The target is acetolactate synthase from Pseudomonadota, possibly a single domain of it: MTKRSDDMHIINIVTRNSLRVLQRISGLFSRYSVNIDQMSIFSGHDGLSYFSVIVYSDDHSVQKLTNQLHKIVEVCDVRILNHKHF

Our starting binder is a nanobody: EVQLVESGGGVVQPGRSLRLSCAASGFTLSKEAMHWVRQAPGKGLEWIGNIFRNGNTAYNPSLKSLVTISRDDSTNTLYLQMNSLRAEDTAIYYCARGWFIIGPSGGPELVIDSWGKGTLVTVSS

The two are predicted to dock like this:
Amino acid sequence: MTKRSDDMHIINIVTRNSLRVLQRISGLFSRYSVNIDQMSIFSGHDGLSYFSVIVYSDDHSVQKLTNQLHKIVEVCDVRILNHKHF
Amino acid sequence: EVQLVESGGGVVQPGRSLRLSCAASGFTLSKEAMHWVRQAPGKGLEWIGNIFRNGNTAYNPSLKSLVTISRDDSTNTLYLQMNSLRAEDTAIYYCARGWFIIGPSGGPELVIDSWGKGTLVTVSS
């Protein structure tokens, strides 16, 4: 059994640096039952943090999650890439 | 058709200020992250800064005190204010639509999907 490649999405998130932002982001993934397959985090000297999150979930669930991610005050941008764009 | 048209470049004396404009068409500028990038003669591209969808800005640390990025949603126009211009600020200035990813090196890389043709700024006494 393999994960469906059609369901692969990369969610790129740019945030202001904040002690609580990781907690808020992970809480939304948990609330929407979207398992994180991989997460990369880079804390920049520019006052920003960059997240790259790989998930296997349907387009609808990812879009709902993305809409909520934009509502987090520290979140500056959210981009979704799926396997069809690679 | 996405189009980005920069204007406001020209010859300016050192120490002066200059405001560049970027007129956007084919998309709503305030729904995208927008960037200013420049290329000095014989040099590579240098990221100046951006304005995010939510209105927050970020700048190249080496330029932060000299530049300000803003936008006017009613005219779909992006601006770059440059102050205390120096000879090394001579460059072609581009506006661009794009976003950051974490690249292979583990740090941020800018992905640009649309560029303007640029506007030349020459700082000369």
């Amino acid at each position: 059994m393999t994960k469906r490649s059609d369901d692969m999405h990369i969610i790129n998130i740019v945030t202001r640096n904040s002690l609580r932002v990781l907690q808020r982001i992970s809480g939304l993934f948990s609330r929407y039952s979207v398992n994180i397959d991989q997460m990369s985090i880079f804390s920049g000297h520019d006052g920003l943090s960059y997240f790259s999150v790989i998930v296997y979930s349907d387009d609808h669930s990812v879009q709902k999650l993305t809409n909520q991610l934009h509502k987090i005050v520290e979140v500056c941008d959210v981009r979704i890439l799926n396997h069809k764009h690679f | 058709e996405v189009q980005l048209v920069e204007s406001g470049g020209g010859v300016v004396q050192p120490g002066r200020s200059l405001r560049l404009s970027c007129a956007a068409s084919g998309f709503t500028l305030s729904k995208e992250a927008m960037h200013w990038v420049r290329q000095a003669p014989g040099k590579g591209l240098e990221w100046i800064g951006n304005i995010f969808r939510n209105g927050n800005t970020a700048y190249n640390p080496s330029l932060k005190s000299l530049v300000t990025i803003s936008r006017d949603d009613s005219t779909n126009t992006l601006y770059l204010q440059m102050n205390s211009l120096r000879a090394e600020d001579t460059a072609i200035y581009y506006c661009a639509r794009g976003w950051f990813i974490i690249g292979p090196s583990g740090g941020p890389e800018l992905v640009i999907d649309s560029w303007g043709k640029g506007t030349l700024v020459t700082v000369s006494s």

The site lies mostly on the target's strands. It offers nonpolar surface at Val14, Phe42, Leu48 and Tyr50, alongside polar Asn12 and charged Asp77 and Arg79. The nanobody approaches mainly through CDR2 and CDR3. We number each chain sequentially, without an antibody scheme. All the structures and binding effects here are computed, and only experiments could confirm them.

## Trial 1

We begin with W99D/I101N, and predicted binding is essentially unchanged. In CDR3, Trp99 lies against target Arg79, and Ile101 against target Asn12. Asp99 forms a salt bridge to that arginine and Asn101 hydrogen-bonds to it, but Asp99 also approaches the target's like-charged Asp77, and the binder shifts. Gains and costs may cancel. The starting design remains the current lead.

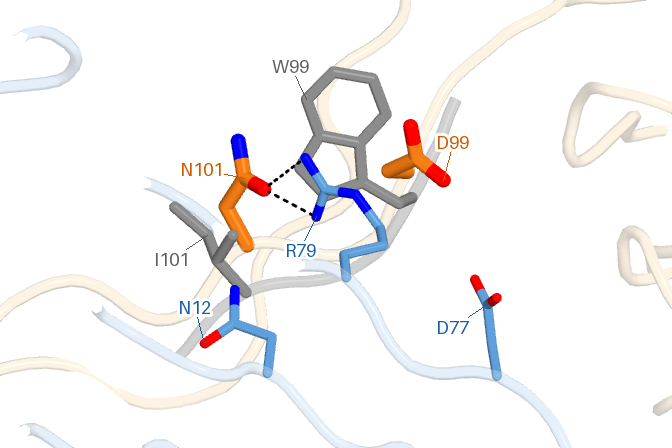
W99D/I101N is shown with old side chains in gray, new ones in orange, and target Asn12, Asp77 and Arg79 in blue. Each close-up shows one of several predicted models, with close polar atoms joined by dashes; only those that persist from model to model count as bonds in the text.

## Trial 2

E32Y/N54F is predicted to impair binding. In the current lead, Glu32 of CDR1 pairs with target Arg79, while Asn54 of CDR2 hydrogen-bonds to the backbone of target Val75. Tyrosine lacks the charge and phenylalanine the polar group, which may matter, though the variant cannot be placed reliably.

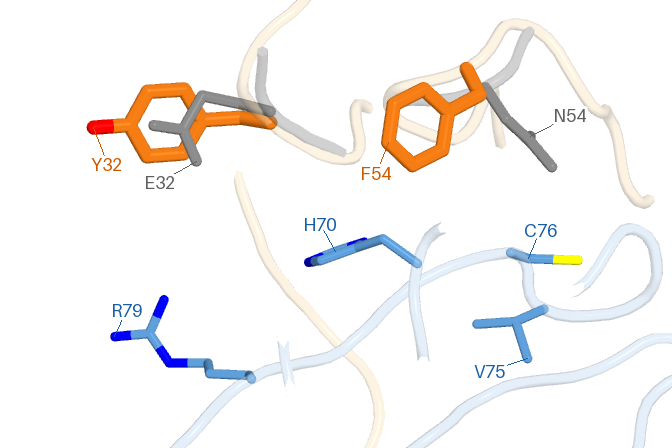
E32Y/N54F appears with target Val75, Cys76 and Arg79.

## Trial 3

With E32D/I102M, predicted binding stays about the same. The shorter Asp32 gives up the salt bridge and only grazes target Arg79. In CDR3, Met102 keeps isoleucine's contacts with target Ser40, Tyr50 and Ser52, trading Ile41 and Phe51 for Phe42. The pair seems tolerated, but is not carried forward.

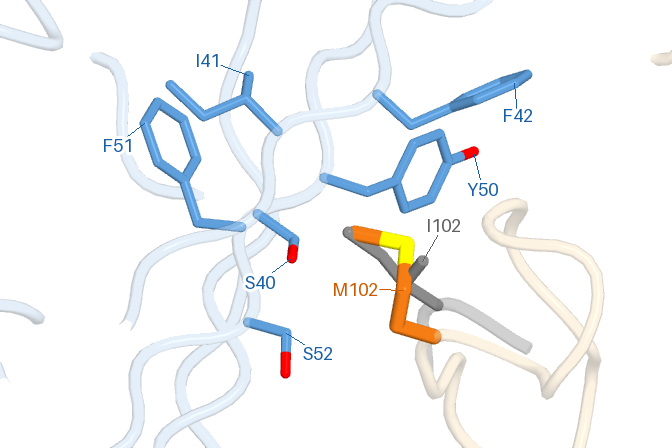
I102M is drawn among target Ser40, Phe42, Tyr50 and Ser52.

## Trial 4

Next is E32P/F52L, which reduces predicted binding. Proline cannot keep Glu32's salt bridge, and leucine offers less surface than CDR2's Phe52, whose ring spans target Val14, Leu48, Cys76 and Asp77. Either loss could be responsible, and we have no dependable structure to inspect.

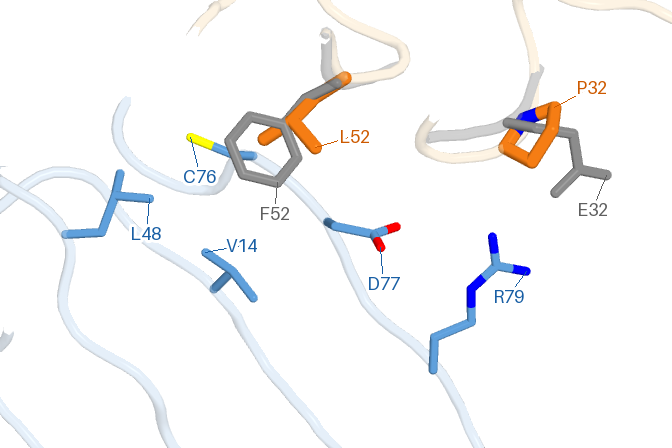
E32P/F52L is laid onto the earlier design's pose, near target Val14, Leu48 and Arg79.

## Trial 5

F100L/I102L greatly improves predicted binding. In CDR3, Leu100 rests against target Tyr50, as phenylalanine does. Leu102 keeps most of isoleucine's contacts, reaches target Phe42 and adds a backbone hydrogen bond to target Asn12. Elsewhere, binder Ala58 and Pro61 meet target Leu48 and His45, respectively. The leucines may let the loop settle better against the strands, though we cannot divide the credit. This becomes the current lead.

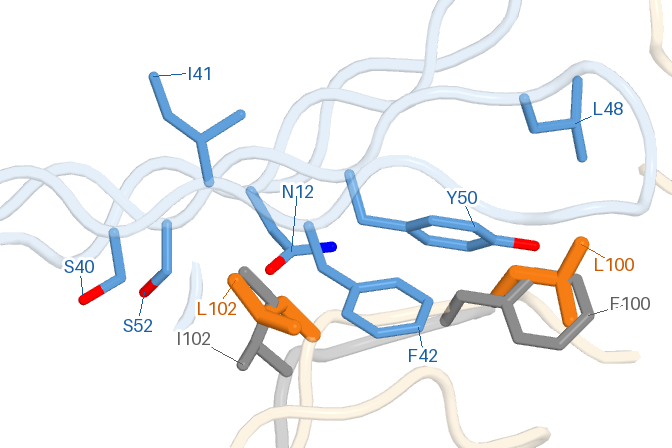
F100L/I102L is shown against target Asn12, Phe42 and Tyr50.

## Trial 6

L100F/L102F greatly reduces predicted binding. The restored Phe100 still touches target Tyr50, but Phe102 loses the hydrogen bond to target Asn12 and leaves Ser40, Ile41 and Phe42 for surface that includes Val14. Binder Glu32 also loses its salt bridge. A ring at 102 may be too bulky to sit as leucine does.

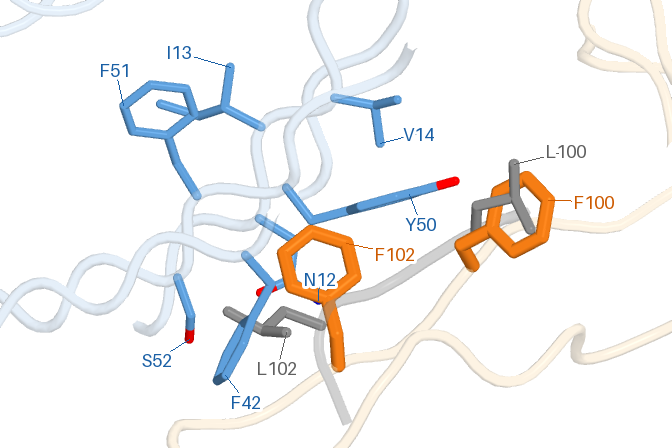
L100F/L102F appears beside target Asn12, Val14 and Tyr50.

## Trial 7

For F52R/L100I, predicted binding is sharply reduced. Arginine puts a charge where Phe52 covers the target's nonpolar Val14 and Leu48, while isoleucine moves the branch point of the side chain facing target Tyr50. Either could disturb the fit, but the variant's placement is uncertain.

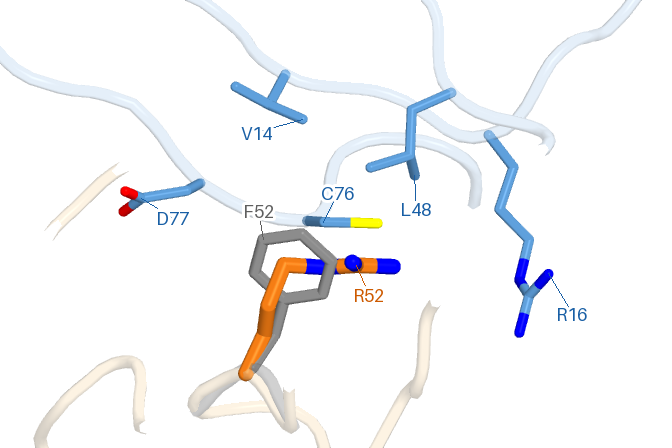
F52R is superimposed on the earlier design's pose, with target Val14, Leu48 and Asp77.

## Trial 8

The single change N56Y is predicted to improve binding. Asn56 in CDR2 contacts only target Arg16, whereas tyrosine also reaches Leu48 and Cys76. Here we can credit one substitution, probably because its broad ring covers more nonpolar surface. Tyr56 joins the two leucines in the current lead.

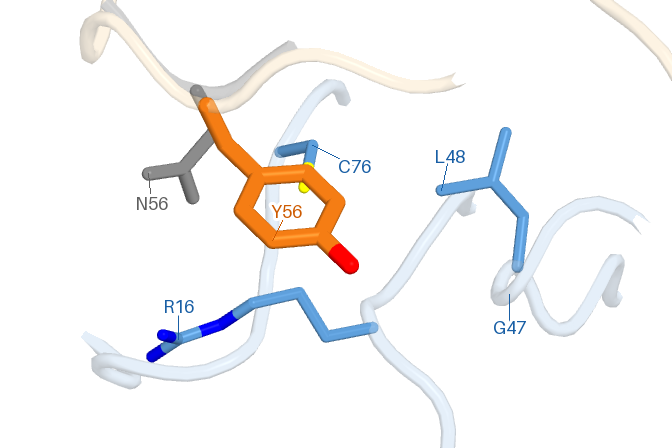
N56Y is drawn with target Arg16, Leu48 and Cys76.

## Trial 9

Y56V/W99F leaves predicted binding roughly unchanged. Val56 retains target Arg16 and Cys76 but lets go of Leu48. Phe99 keeps tryptophan's contact with target Arg79 and adds Leu81. One lost nonpolar contact may offset one gained, and we keep the current lead.

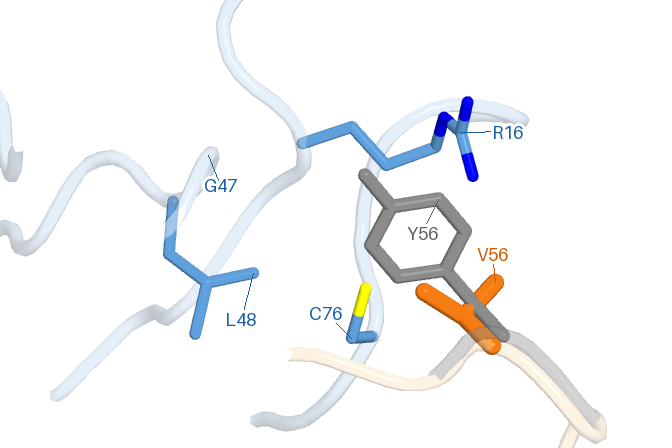
Y56V is seen next to target Arg16, Leu48 and Cys76.

## Trial 10

Now take F52Y/L100V, where predicted binding is much reduced. Both new side chains keep their predecessors' target partners, so those contacts do not explain the result. Farther away, binder Asn54 gains contacts while Ala58 and Pro61 lose theirs with target Leu48 and His45. Burying a hydroxyl at 52 or shortening residue 100 might be costly.

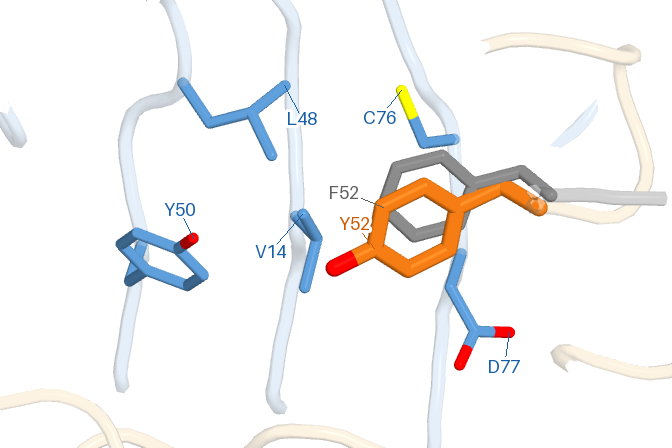
F52Y is shown among target Val14, Leu48, Cys76 and Asp77.

## Trial 11

L100K/G106Y is predicted to impair binding severely. Lys100 stays against target Tyr50, adding a hydrogen bond to it and a salt bridge to target Asp46. Tyr106 in CDR3, like the glycine it replaces, scarcely reaches target Phe42. Why might the new bonds fall short? Taking lysine out of water may cost more than they return, or the loop may need glycine's flexibility.

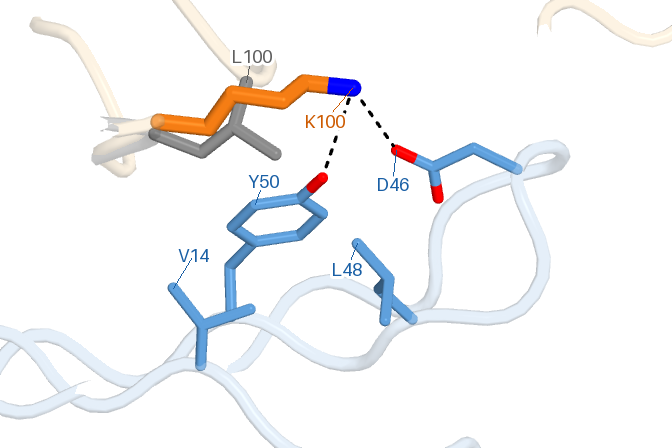
L100K appears with target Asp46, Leu48 and Tyr50.

## Trial 12

With W99F/D113E, predicted binding is improved. Phe99 again extends the contact at target Arg79 to include Leu81. In CDR3, Asp113 has no stable target partner, but glutamate, one carbon longer, forms a salt bridge with Arg79. Added reach and nonpolar contact may both contribute, and both changes enter the current lead.

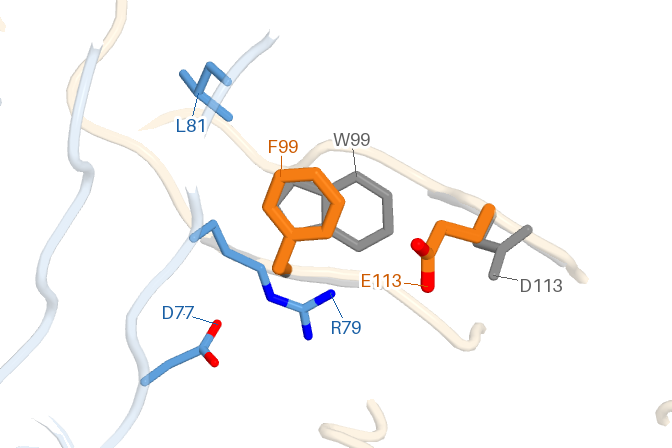
W99F/D113E is drawn beside target Asp77, Arg79 and Leu81.

## Trial 13

A58M/G98D strongly reduces predicted binding. In the current lead, the small Ala58 of CDR2 sits against target Leu48, and Gly98 of CDR3 just brushes target Arg79. Larger side chains may crowd the interface or distort a loop, although there is no trustworthy model of this complex to tell us.

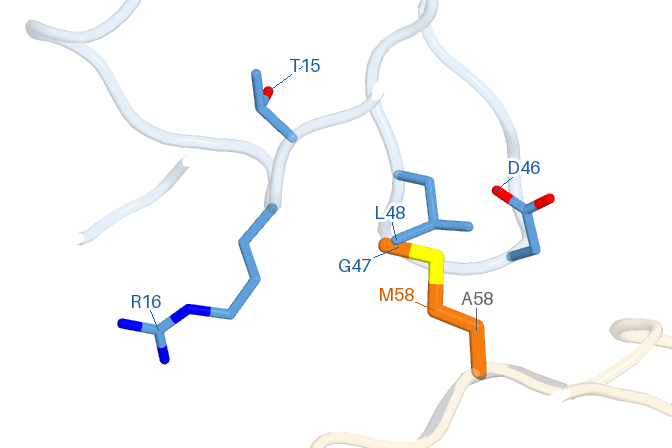
A58M is overlaid on the earlier design's pose, near target Asp46 and Leu48.

## Trial 14

After I101H/P108Y, predicted binding is greatly reduced. In CDR3, Ile101 normally meets target Asn12 and Leu81, and Pro108 lies against target Phe42 and Tyr50. Histidine adds polarity, while tyrosine removes proline's backbone constraint. These are only possible causes, since the variant's bound position is unresolved.

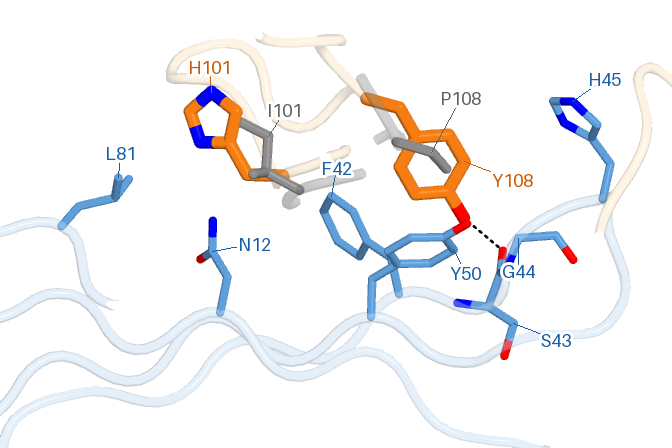
I101H/P108Y is shown with target Asn12, Phe42, Tyr50 and Leu81.

## Trial 15

Y56S/A58T brings a large reduction in predicted binding. Serine hardly reaches target Arg16 and Cys76, which Tyr56 covers. Thr58 keeps target Leu48 and adds Asp46, but binder Trp47 and Pro61 lose that aspartate. Binder Glu113's salt bridge also goes. These losses appear to outweigh a new backbone hydrogen bond from binder Thr57 to target Arg16.

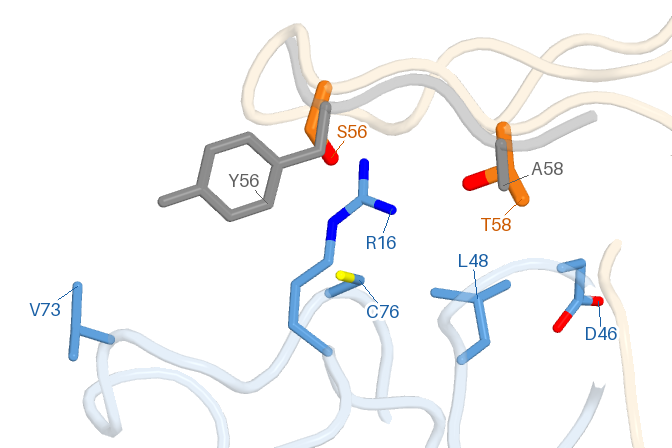
Y56S/A58T appears among target Arg16, Asp46, Leu48 and Cys76.

## Trial 16

P108M on its own is predicted to impair binding. Proline touches both Phe42 and Tyr50 on the target, while methionine keeps only Tyr50. The compact, rigid ring probably suits this aromatic pair and helps hold the loop's shape, so Pro108 stays.

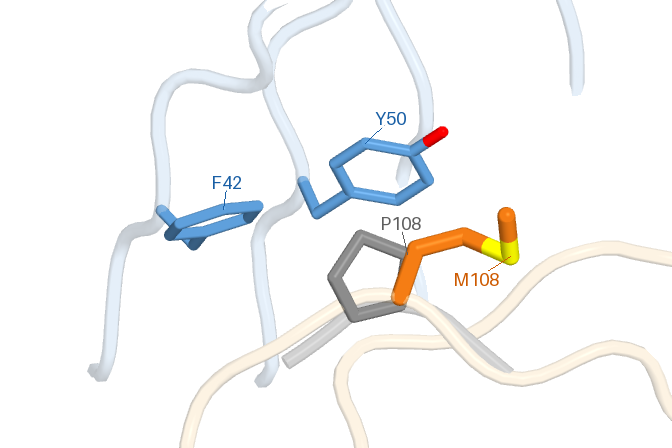
P108M is drawn against target Phe42 and Tyr50.

## What this target wants

The best design overall comes from trial 12 and carries N56Y/W99F/F100L/I102L/D113E, with predicted binding greatly improved over the start and a confidently modelled interface.

Here is its sequence: EVQLVESGGGVVQPGRSLRLSCAASGFTLSKEAMHWVRQAPGKGLEWIGNIFRNGYTAYNPSLKSLVTISRDDSTNTLYLQMNSLRAEDTAIYYCARGFLILGPSGGPELVIESWGKGTLVTVSS

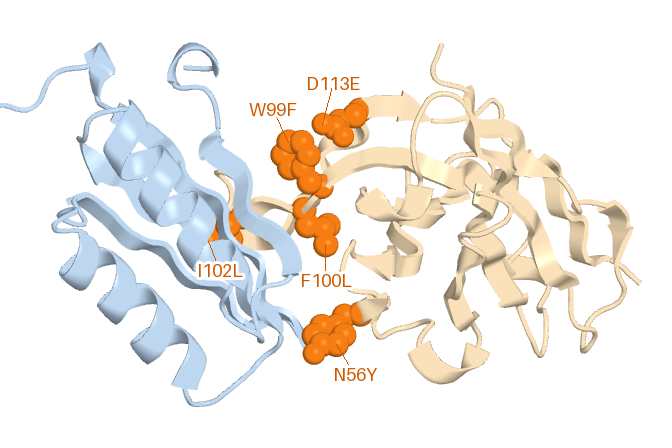
The whole complex shows the target in pale blue and the binder in pale orange, with side chains that differ from the start as orange spheres.

The predictions favor closely fitted, largely nonpolar side chains across the target's strands. In CDR3, that means leucines at 100 and 102, which touch target Tyr50 and make backbone hydrogen bonds to Asn12, and proline at 108 against target Phe42 and Tyr50. Binder Phe99 and Ile101 cover target Leu81, and glutamate at 113 is long enough to pair with target Arg79.

In CDR2, they favor phenylalanine at 52 over target Val14 and Leu48, tyrosine at 56 against target Arg16 and Cys76, and a small alanine at 58. Framework residues Trp47 and Pro61 extend the interface onto the target loop containing Asp46.

They disfavor methionine at binder position 108. With less certainty, because these changes come in pairs, they also argue against replacing the binder's Phe52 or Leu100, putting a ring at 102, shrinking 56 to serine or enlarging 58. An extra hydrogen bond or salt bridge does not by itself ensure better predicted binding, and seems most useful when the surrounding nonpolar fit is preserved.